The binder covers a patch of strands and loops on primosomal replication protein N from Gammaproteobacteria, where arginines and lysines lie among small polar and hydrophobic side chains. Nothing here is measured in a lab: structures and outcomes alike are computed.

Target: MAENSSVLTGTLCTSPRKKISPAGIPHTYIVMDHRSQQVEAGFPREIYCRMTVVISGKENQITNNKLVKGSNIKASGYLVWHQGRNGSPKIVLHAHSIELMN

Starting antibody Fv: VH: QVQLQQPGAEVVKPGASVRLSCKASGYDIDDHHINWVKQRPGQGLEWIGNIYAELDVANHNEKFKSKATLTADTSSSTAYMQLSSLTSDDSAVYYCARFHNTQPKFDYWGQGTTLTVSS VL: DVQMTQSPASLSVSVGETVTITCRASENIRTFLAWYQQKQGKSPQLLVYAASSLEAGVPSRFSGSGSGTQYSLKINSLQSEDFGSYYCQHIPTSDYTFGSGTKLEIK

Here is the predicted structure of the unmutated complex.
């Protein structure tokens, strides 16, 4: 069984952007600031990243409508490699679920 | 090589608006976010805001929320800041700078645009 | 918002001396702090990020340290090209804050 399952906690850097695809499917785009301390090879490390997260479909709409800049969330989903418009690839988290943690 | 290219100078009249540009090359502006910084003569650095080009959403320092409008055109790899209702207090050097999304730093800076608001 | 208190405001020193510039945050900023050098008429240039990580190409005579609310930039054996202004910067999720600056002058 192939697995691609990721969970990330973080804080929204800015207000969400909402779009509707040509097929009529709603998408909510956020940027999540993740900060944690991890242990790597026995040494503590400060971990930092900003991750683009997309939440698709209507089943998340109540939680999505509550998201604002500064919301603390837990996003669960899978990683997808996106080709940027200017040619640079990036990894995006496609979230099945979002949990507000405030 | 990563570069942020800004015009060197702009001269405008009080009450007008101006749009300052920052052209990024060597990376995708969807990935690392452009920030704007003000520096008046002999003064320190003051963060104005940033633009998340991939979302077309801006954040502002509250002080600049009504003064500055931040946008980006990803097809031309250019960020813009429009400053409205200009007064002499807006005369300053305006820098754009890149925020790195996996290392917390402003690693590349434009050379700055010197804005002079003069009657 | 987090307030950043930078000291000293200015400092007159000679080539070869060792200099320490400090930045105090009003709350714990967990090493999310950067240091920049700005020479007169030029844009700022990154020296240190994450409190102690030296940016590539920056001379090893520069070093950053600190944790919690207290952070320092040290310049060992100061060179003539090191004169200028120095700024710390807090890196929160948004609403970045610069310190007020330290002007480092010869003599």
């Amino acid at each position: 069984m192939a697995e691609n399952s990721s969970v990330l906690t973080g804080t929204l850097c800015t207000s969400p952007r909402k779009k509707i695809s040509p097929a009529g499917i709603p998408h909510t785009y956020i940027v999540m600031d993740h900060r944690s301390q991890q242990v790597e090879a026995g040494f503590p490390r400060e971990i930092y990243c900003r991750m683009t997260v997309v939440i698709s479909g209507k089943e998340n709409q109540i939680t999505n409508n509550k998201l604002v800049k500064g919301s603390n969330i837990k996003a669960s989903g899978y990683l997808v490699w996106h080709q940027g418009r200017n040619g640079s690839p990036k990894i995006v988290l496609h979230a099945h679920s979002i949990e507000l943690m405030n | 090589q990563v570069q942020l290219q800004q015009p060197g100078a702009e001269v405008v009249k009080p009450g007008a608006s101006v749009r300052l540009s920052c052209k990024a090359s060597g990376y995708d502006i969807d990935d690392h976010h452009i920030n704007w910084v003000k520096q008046r003569p002999g003064q320190g650095l003051e963060w104005i805001g940033n633009i998340y080009a991939e979302l077309d959403v801006a954040n502002h320092n509250e002080k600049f929320k009504s003064k500055a409008t931040l946008t980006a055109d990803t097809s031309s790899s250019t960020a813009y800041m429009q400053l409205s209702s200009l007064t002499s207090d807006d005369s300053a050097v305006y820098y754009c700078a890149r925020f790195h999304n996996t290392q917390p730093k402003f690693d590349y800076w434009g050379q700055g645009t010197t804005l002079t608001v003069s009657s | 918002d987090v307030q950043m208190t930078q000291s000293p405001a200015s400092l007159s020193v000679s080539v070869g001396e060792t200099v320490t510039i400090t930045c105090r945050a009003s709350e714990n900023i967990r090493t999310f702090l950067a240091w920049y050098q700005q020479k007169q008429g030029k844009s700022p240039q990154l020296l240190v990020y994450a409190a102690s990580s030296l940016e590539a190409g920056v001379p090893s005579r520069f070093s950053g340290s600190g944790s919690g609310t207290q952070y320092s930039l040290k310049i060992n054996s100061l060179q003539s090209e090191d004169f200028g202004s120095y700024y710390c910067q807090h890196i929160p999720t948004s609403d970045y804050t610069f310190g007020s600056g330290t002007k480092l002058e010869i003599k």

H: and L: mark the binder's heavy and light chains, each numbered sequentially. Residues without a prefix are the target's.

## Step 1

Do phenylalanine in place of H:His33 (CDR-H1) and aspartate in place of H:Asn59 (CDR-H2) improve predicted binding? The histidine makes no steady contact; the asparagine hydrogen-bonds to the Cys13 backbone.

Prediction: Yes, an improvement, and this becomes the running best. H:Phe33 packs against Cys13, Thr14, Val31 and Arg50, while H:Asp59 forms a salt bridge with Lys69. Filling a partly hydrophobic patch and pairing a charge may both help.

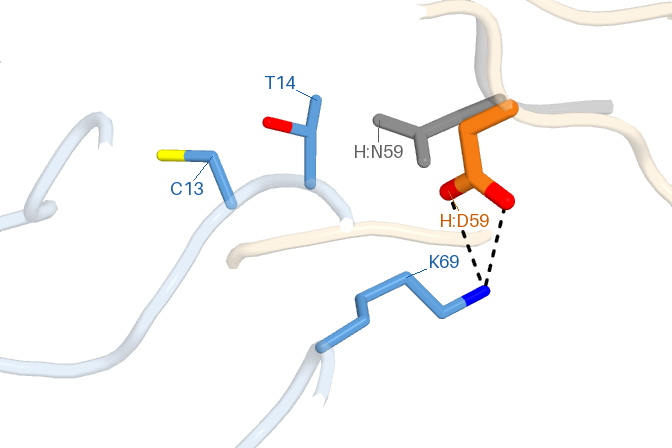
Aspartate in place of H:Asn59 near Cys13, Thr14 and Lys69, with the old side chain gray, the new orange and the target blue. In every panel, a dashed line is a polar contact in that particular model; the discussion ignores those that don't recur across predictions.

## Step 2

Would threonine in place of H:Asp28 and tryptophan in place of H:Pro104 mature predicted affinity? The aspartate hydrogen-bonds to Asn86 and Ser88; the CDR-H3 proline rests on Tyr48.

Prediction: No, they erode it sharply. H:Thr28 keeps the Ser88 bond. H:Trp104 reaches Asp33 and Tyr48, but H:Phe99 loses Tyr48, suggesting that the bulky ring crowds its neighbors.

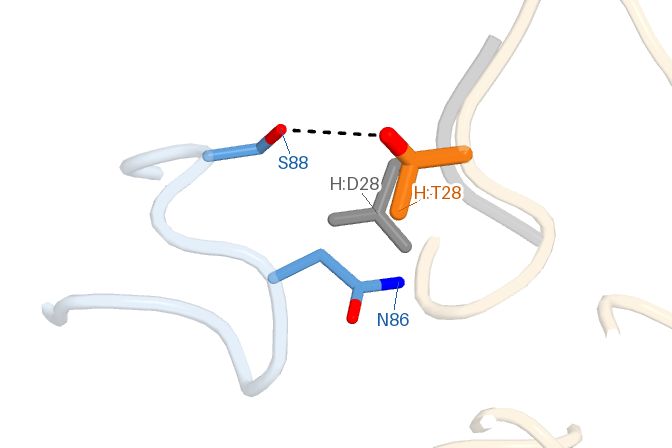
Threonine in place of H:Asp28, with Asn86 and Ser88.

## Step 3

Do glutamate in place of H:Phe33 and tryptophan in place of L:Ser94 make the modelled binder less effective? The phenylalanine covers the Val31 patch; the CDR-L3 serine grazes Lys69.

Prediction: Yes, less effective. H:Glu33 pairs with Arg50, and L:Trp94 lies against Thr11, Lys69 and Gly70. These gains apparently cannot replace the phenylalanine's packing.

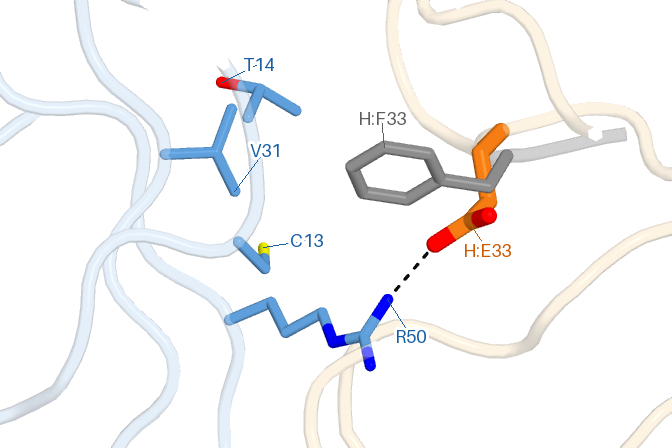
Glutamate in place of H:Phe33, with Cys13, Thr14, Val31 and Arg50.

## Step 4

Imagine the running best with threonine in place of H:Ile29, leucine in place of H:Phe33 and asparagine in place of H:Thr102. Of these, only the phenylalanine packs firmly on the target; H:Thr102 brushes Tyr48. How would predicted affinity compare?

Prediction: It is lower. H:Thr29 and H:Asn102 make only glancing contacts, and H:Leu33 merely skims Arg50. Leucine is hydrophobic but probably too small to span the patch.

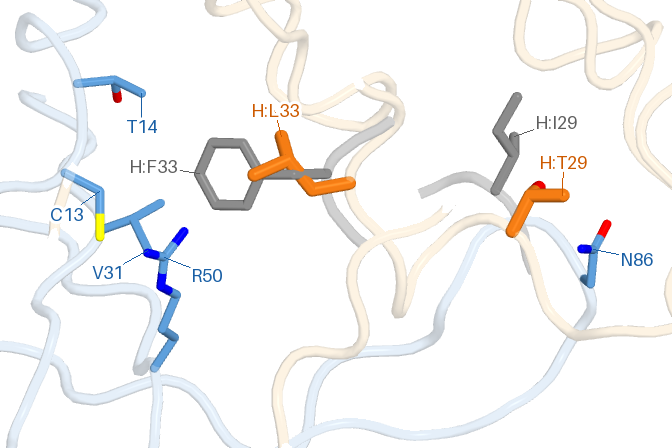
Leucine in place of H:Phe33 and threonine in place of H:Ile29, with Cys13, Thr14, Val31, Arg50 and Asn86.

## Step 5

True or false: phenylalanine in place of H:Ile29, arginine in place of L:Ile91 and leucine in place of L:Tyr96 boost predicted affinity. H:Ile29 has no stable contact, the L:Ile91 backbone hydrogen-bonds to Arg35, and L:Tyr96 hydrogen-bonds to Arg50.

Prediction: False; it falls steeply. No reliable arrangement of the complex emerges, so reasons are guesses: leucine lacks tyrosine's hydroxyl, and Arg35 could repel the new arginine.

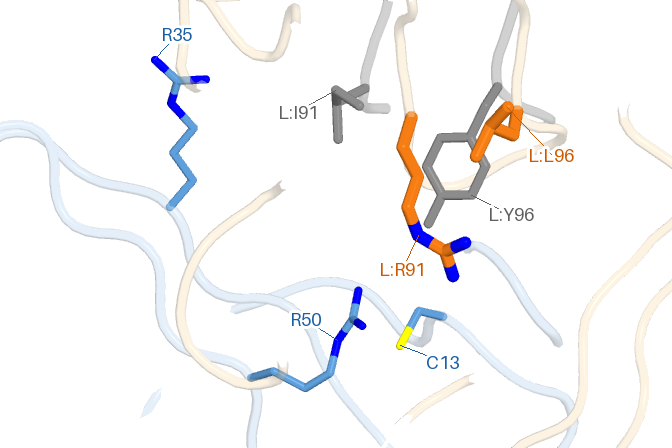
Arginine in place of L:Ile91 and leucine in place of L:Tyr96, with Cys13, Arg35 and Arg50.

## Step 6

Are leucine in place of H:Ile29, leucine in place of H:Phe99 and valine in place of L:Ser94 a predicted gain, loss or neutral? H:Ile29 stays clear of the target, H:Phe99 lies against Tyr48 and Arg50, and L:Ser94 grazes Lys69.

Prediction: Loss. H:Leu29 stays clear too, L:Val94 meets Cys13, and H:Leu99 keeps only Arg50. L:Thr93 and L:Tyr96 lose their Arg50 hydrogen bonds, so disturbance around that arginine is a likely cause.

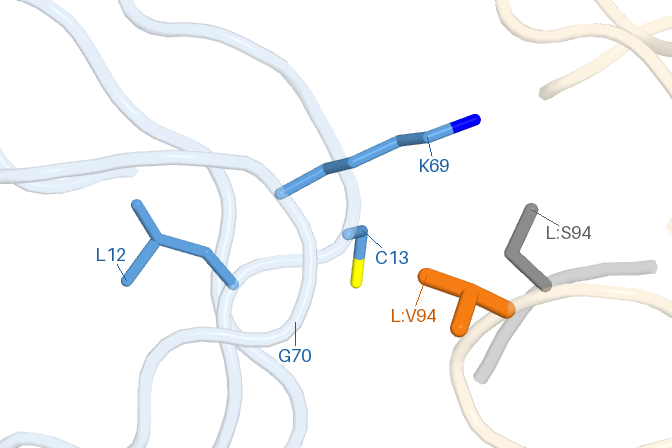
Valine in place of L:Ser94, with Leu12, Cys13, Lys69 and Gly70.

## Step 7

Do alanine in place of H:Val57, methionine in place of L:Phe32 and tyrosine in place of L:Ile91 improve predicted binding? The valine touches Thr14 and Ser15. The CDR-L1 phenylalanine packs on Arg35, to which the isoleucine's backbone hydrogen-bonds.

Prediction: No, a regression. H:Ala57 loses Ser15, but both Arg35 contacts survive and L:Asp95 gains a salt bridge with Lys69. The contacts do not clearly explain the decline.

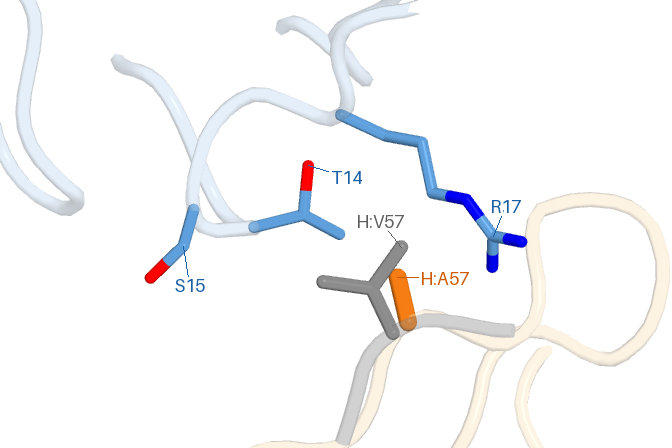
Alanine in place of H:Val57, with Thr14, Ser15 and Arg17.

## Step 8

Would tyrosine in place of H:Phe33, glutamine in place of H:Phe99 and valine in place of H:Gln103 mature predicted affinity? Both rings flank Arg50, and H:Gln103 brushes Tyr48.

Prediction: No, they erode it severely, leaving no dependable model of the complex. An added hydroxyl may not fit at H:33, or H:99 may need its ring; this step cannot separate the causes.

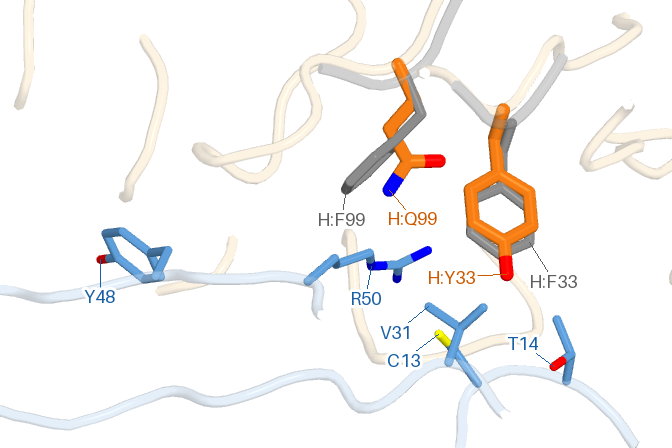
Tyrosine in place of H:Phe33 and glutamine in place of H:Phe99, with Cys13, Thr14, Val31, Tyr48 and Arg50.

## Step 9

Do aspartate in place of H:Asn101 and serine in place of L:Thr93 make the modelled binder less effective? Both old residues hydrogen-bond to Arg50 through their backbones, and the threonine packs on Thr11, Cys13 and Asp33.

Prediction: No, about equally effective, so the running best stays. H:Asp101 only grazes Arg50. L:Ser93 keeps its Arg50 bond and trades Cys13 packing for a hydrogen bond to Asp33. Gains and losses seem to cancel.

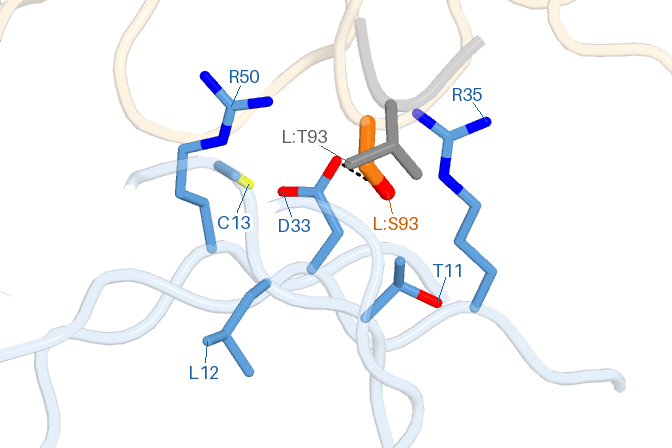
Serine in place of L:Thr93, with Thr11, Cys13, Asp33 and Arg50.

## Step 10

Picture tryptophan in place of H:Pro104, aspartate in place of L:Pro92 and methionine in place of L:Thr93. H:Pro104 rests on Tyr48, the L:Pro92 backbone bonds to Arg35, and L:Thr93 nestles against Thr11, Cys13 and Asp33. How would predicted affinity compare?

Prediction: It is far lower, with no trustworthy placement of the binder. H:Trp104 again accompanies a large drop, though reshaping the closely fitted CDR-L3 could also be responsible.

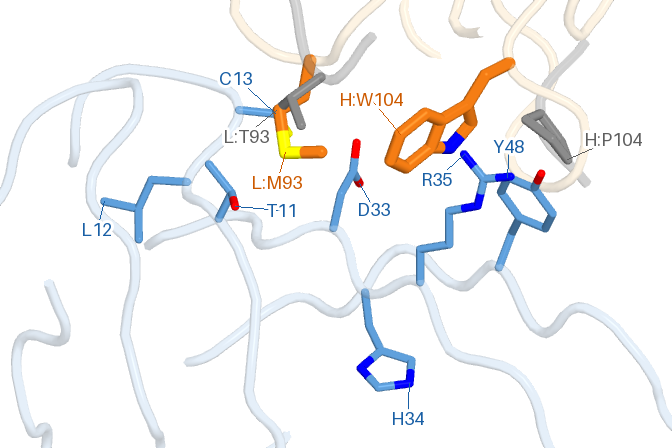
Methionine in place of L:Thr93 and tryptophan in place of H:Pro104, with Thr11, Cys13, Asp33, Arg35 and Tyr48.

## Step 11

True or false: glutamine in place of H:Asp30 and leucine in place of H:Tyr52 boost predicted affinity. The aspartate touches Arg85; the CDR-H2 tyrosine packs on Val31 and hydrogen-bonds to Lys90.

Prediction: False; it goes down. H:Gln30 adds a hydrogen bond to Arg85, but H:Leu52 scarcely reaches Val31 and cannot bond to Lys90. Losing the tyrosine's reach and hydroxyl probably outweighs the gain.

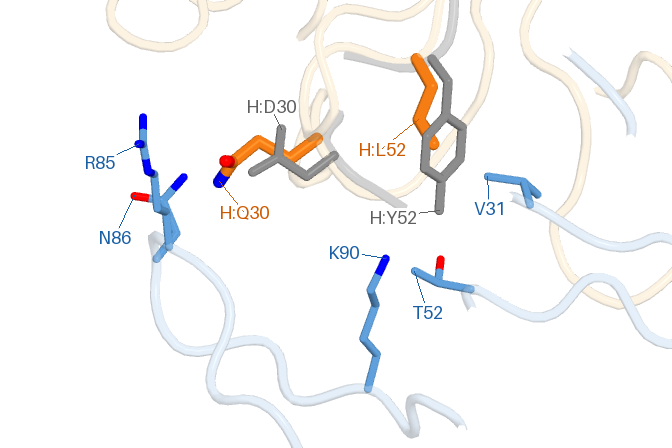
Glutamine in place of H:Asp30 and leucine in place of H:Tyr52, with Val31, Arg85 and Lys90.

## Step 12

Are proline in place of H:Asp28, aspartate in place of H:Glu54 and tyrosine in place of H:Phe99 a predicted gain, loss or neutral? H:Asp28 bonds to Asn86 and Ser88, H:Glu54 to Lys90 and, through its backbone, Arg85. H:Phe99 lies against Tyr48 and Arg50.

Prediction: Gain, and all three mutations carry forward. H:Pro28 gives up its position's hydrogen bonds, which appear dispensable. H:Asp54 keeps the Lys90 salt bridge, and H:Tyr99 retains Arg50 while hydrogen-bonding to Arg35. New links from L:Thr93 to Asp33 and L:Asp95 to Lys69 may contribute.

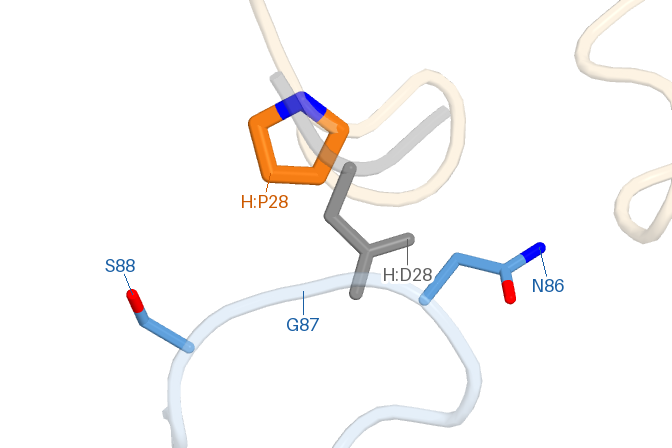
Proline in place of H:Asp28, with Asn86, Gly87 and Ser88.

## Step 13

Do asparagine in place of H:Phe33 and serine in place of H:Tyr52 improve predicted binding? Both rings pack on Val31, with the phenylalanine also covering Cys13, Thr14 and Arg50 and the tyrosine bonding to Lys90.

Prediction: No, a major regression. H:Asn33 just skims Arg50, and H:Ser52 makes no lasting contact. Small polar side chains presumably leave the hydrophobic patch uncovered.

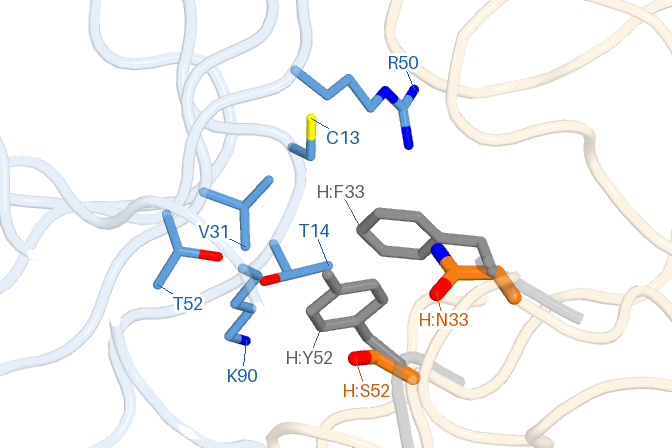
Asparagine in place of H:Phe33 and serine in place of H:Tyr52, with Cys13, Thr14, Val31, Arg50 and Lys90.

## Step 14

Would asparagine in place of H:Asp59 and phenylalanine in place of H:Tyr99, both starting residues, mature predicted affinity? The aspartate touches Lys69; the tyrosine bonds to Arg35 and packs on Arg50.

Prediction: No, they erode it. H:Asn59 turns toward Cys13 and Thr14, and H:Phe99 returns to Tyr48 without the Arg35 bond. Removing the charge near Lys69, the hydroxyl, or both could explain this.

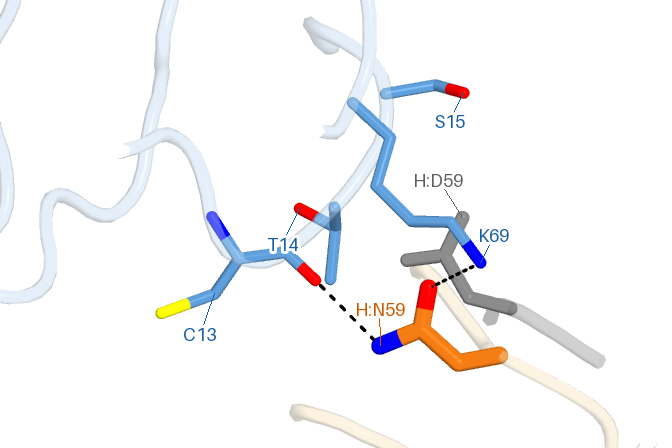
Asparagine in place of H:Asp59, with Cys13, Thr14, Ser15 and Lys69.

## Step 15

Do alanine in place of H:Asp30 and glutamate in place of H:Asp59 make the modelled binder less effective? H:Asp30 now only brushes Arg85, Asn86 and Lys90, while H:Asp59 rests against Lys69.

Prediction: No, more effective, and this becomes the running best. H:Glu59 forms a salt bridge with Lys69, packs on Thr14 and hydrogen-bonds to Ser15, so its extra length plausibly helps. H:Ala30 touches little, but neighboring H:Asp31 now bonds to Ser88. H:Tyr99 loses its Arg35 bond, which therefore seems inessential.

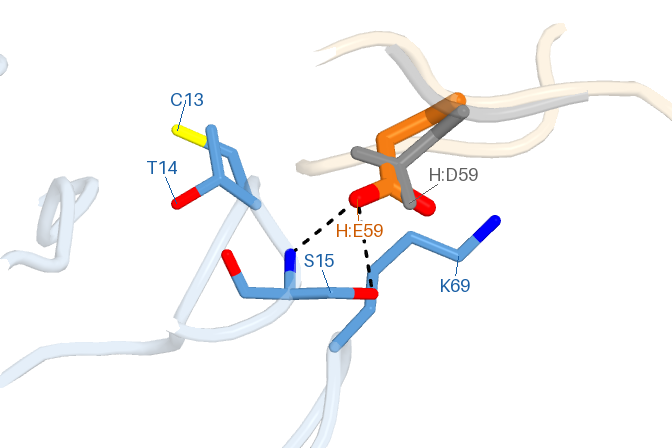
Glutamate in place of H:Asp59, with Cys13, Thr14, Ser15 and Lys69.

## Step 16

Imagine lysine in place of H:Tyr52 and aspartate in place of L:Ser94. The tyrosine spans Val31 and Lys90, and the serine leans on Lys69. How would predicted affinity compare with the running best?

Prediction: It is lower. H:Lys52 abandons Val31 and puts a positive charge near Lys90, where repulsion is likely. L:Asp94 bonds to Lys69 through its backbone, while H:Glu59 loses its salt bridge there.

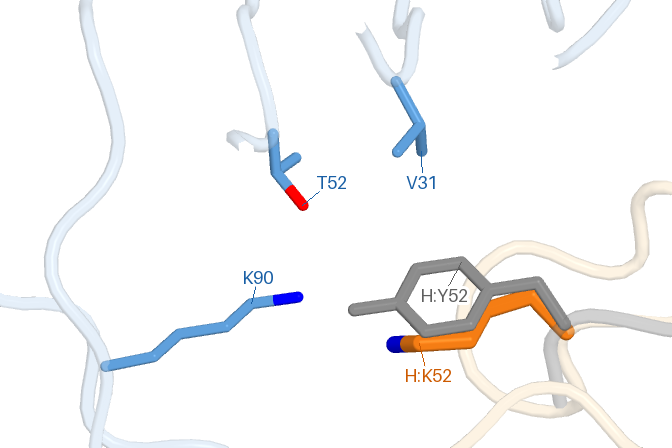
Lysine in place of H:Tyr52, with Val31, Thr52 and Lys90.

## What the predictions favor

The overall best comes from step 15, with a confidently modelled interface and predicted binding far better than the start. It carries H:Pro28, H:Ala30, H:Phe33, H:Asp54, H:Glu59 and H:Tyr99, with the light chain unchanged.

Final design: VH: QVQLQQPGAEVVKPGASVRLSCKASGYPIADHFINWVKQRPGQGLEWIGNIYADLDVAEHNEKFKSKATLTADTSSSTAYMQLSSLTSDDSAVYYCARYHNTQPKFDYWGQGTTLTVSS VL: DVQMTQSPASLSVSVGETVTITCRASENIRTFLAWYQQKQGKSPQLLVYAASSLEAGVPSRFSGSGSGTQYSLKINSLQSEDFGSYYCQHIPTSDYTFGSGTKLEIK

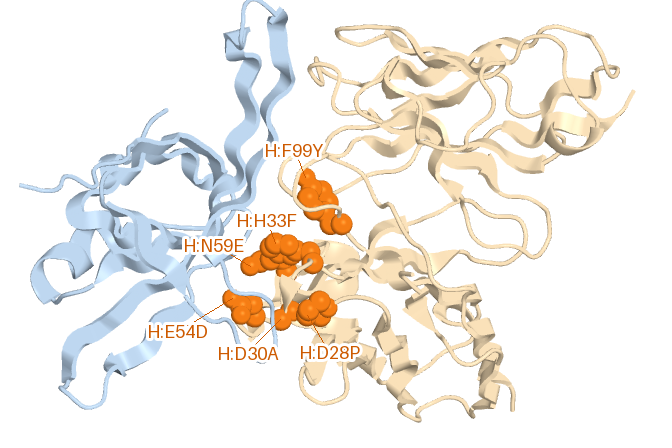
The final complex, with the target pale blue, the binder pale orange and side chains that differ from the start as orange spheres.

Because mutations always come in groups, each preference is an inference. At the center, the predictions favor aromatic rings: phenylalanine at H:33 over Cys13, Thr14, Val31 and Arg50, tyrosine at H:52 between Val31 and Lys90, and a ring, seemingly best tyrosine, at H:99 against Arg50.

Around them, acidic side chains suit the target's positive charges: H:Asp54 meets Lys90, H:Asp56 meets Arg17, and H:Glu59 and L:Asp95 meet Lys69. CDR-L3 holds Arg35 and Arg50 through backbone hydrogen bonds and L:Tyr96, with a small hydroxyl-bearing residue at L:93 beside Asp33.

The predictions argue against replacing H:Phe33 or H:Tyr52, putting tryptophan at H:104, enlarging L:Ser94, or placing positive charges beside Lys90 or Arg35. A new salt bridge or hydrogen bond does not appear to repay lost aromatic packing over Val31.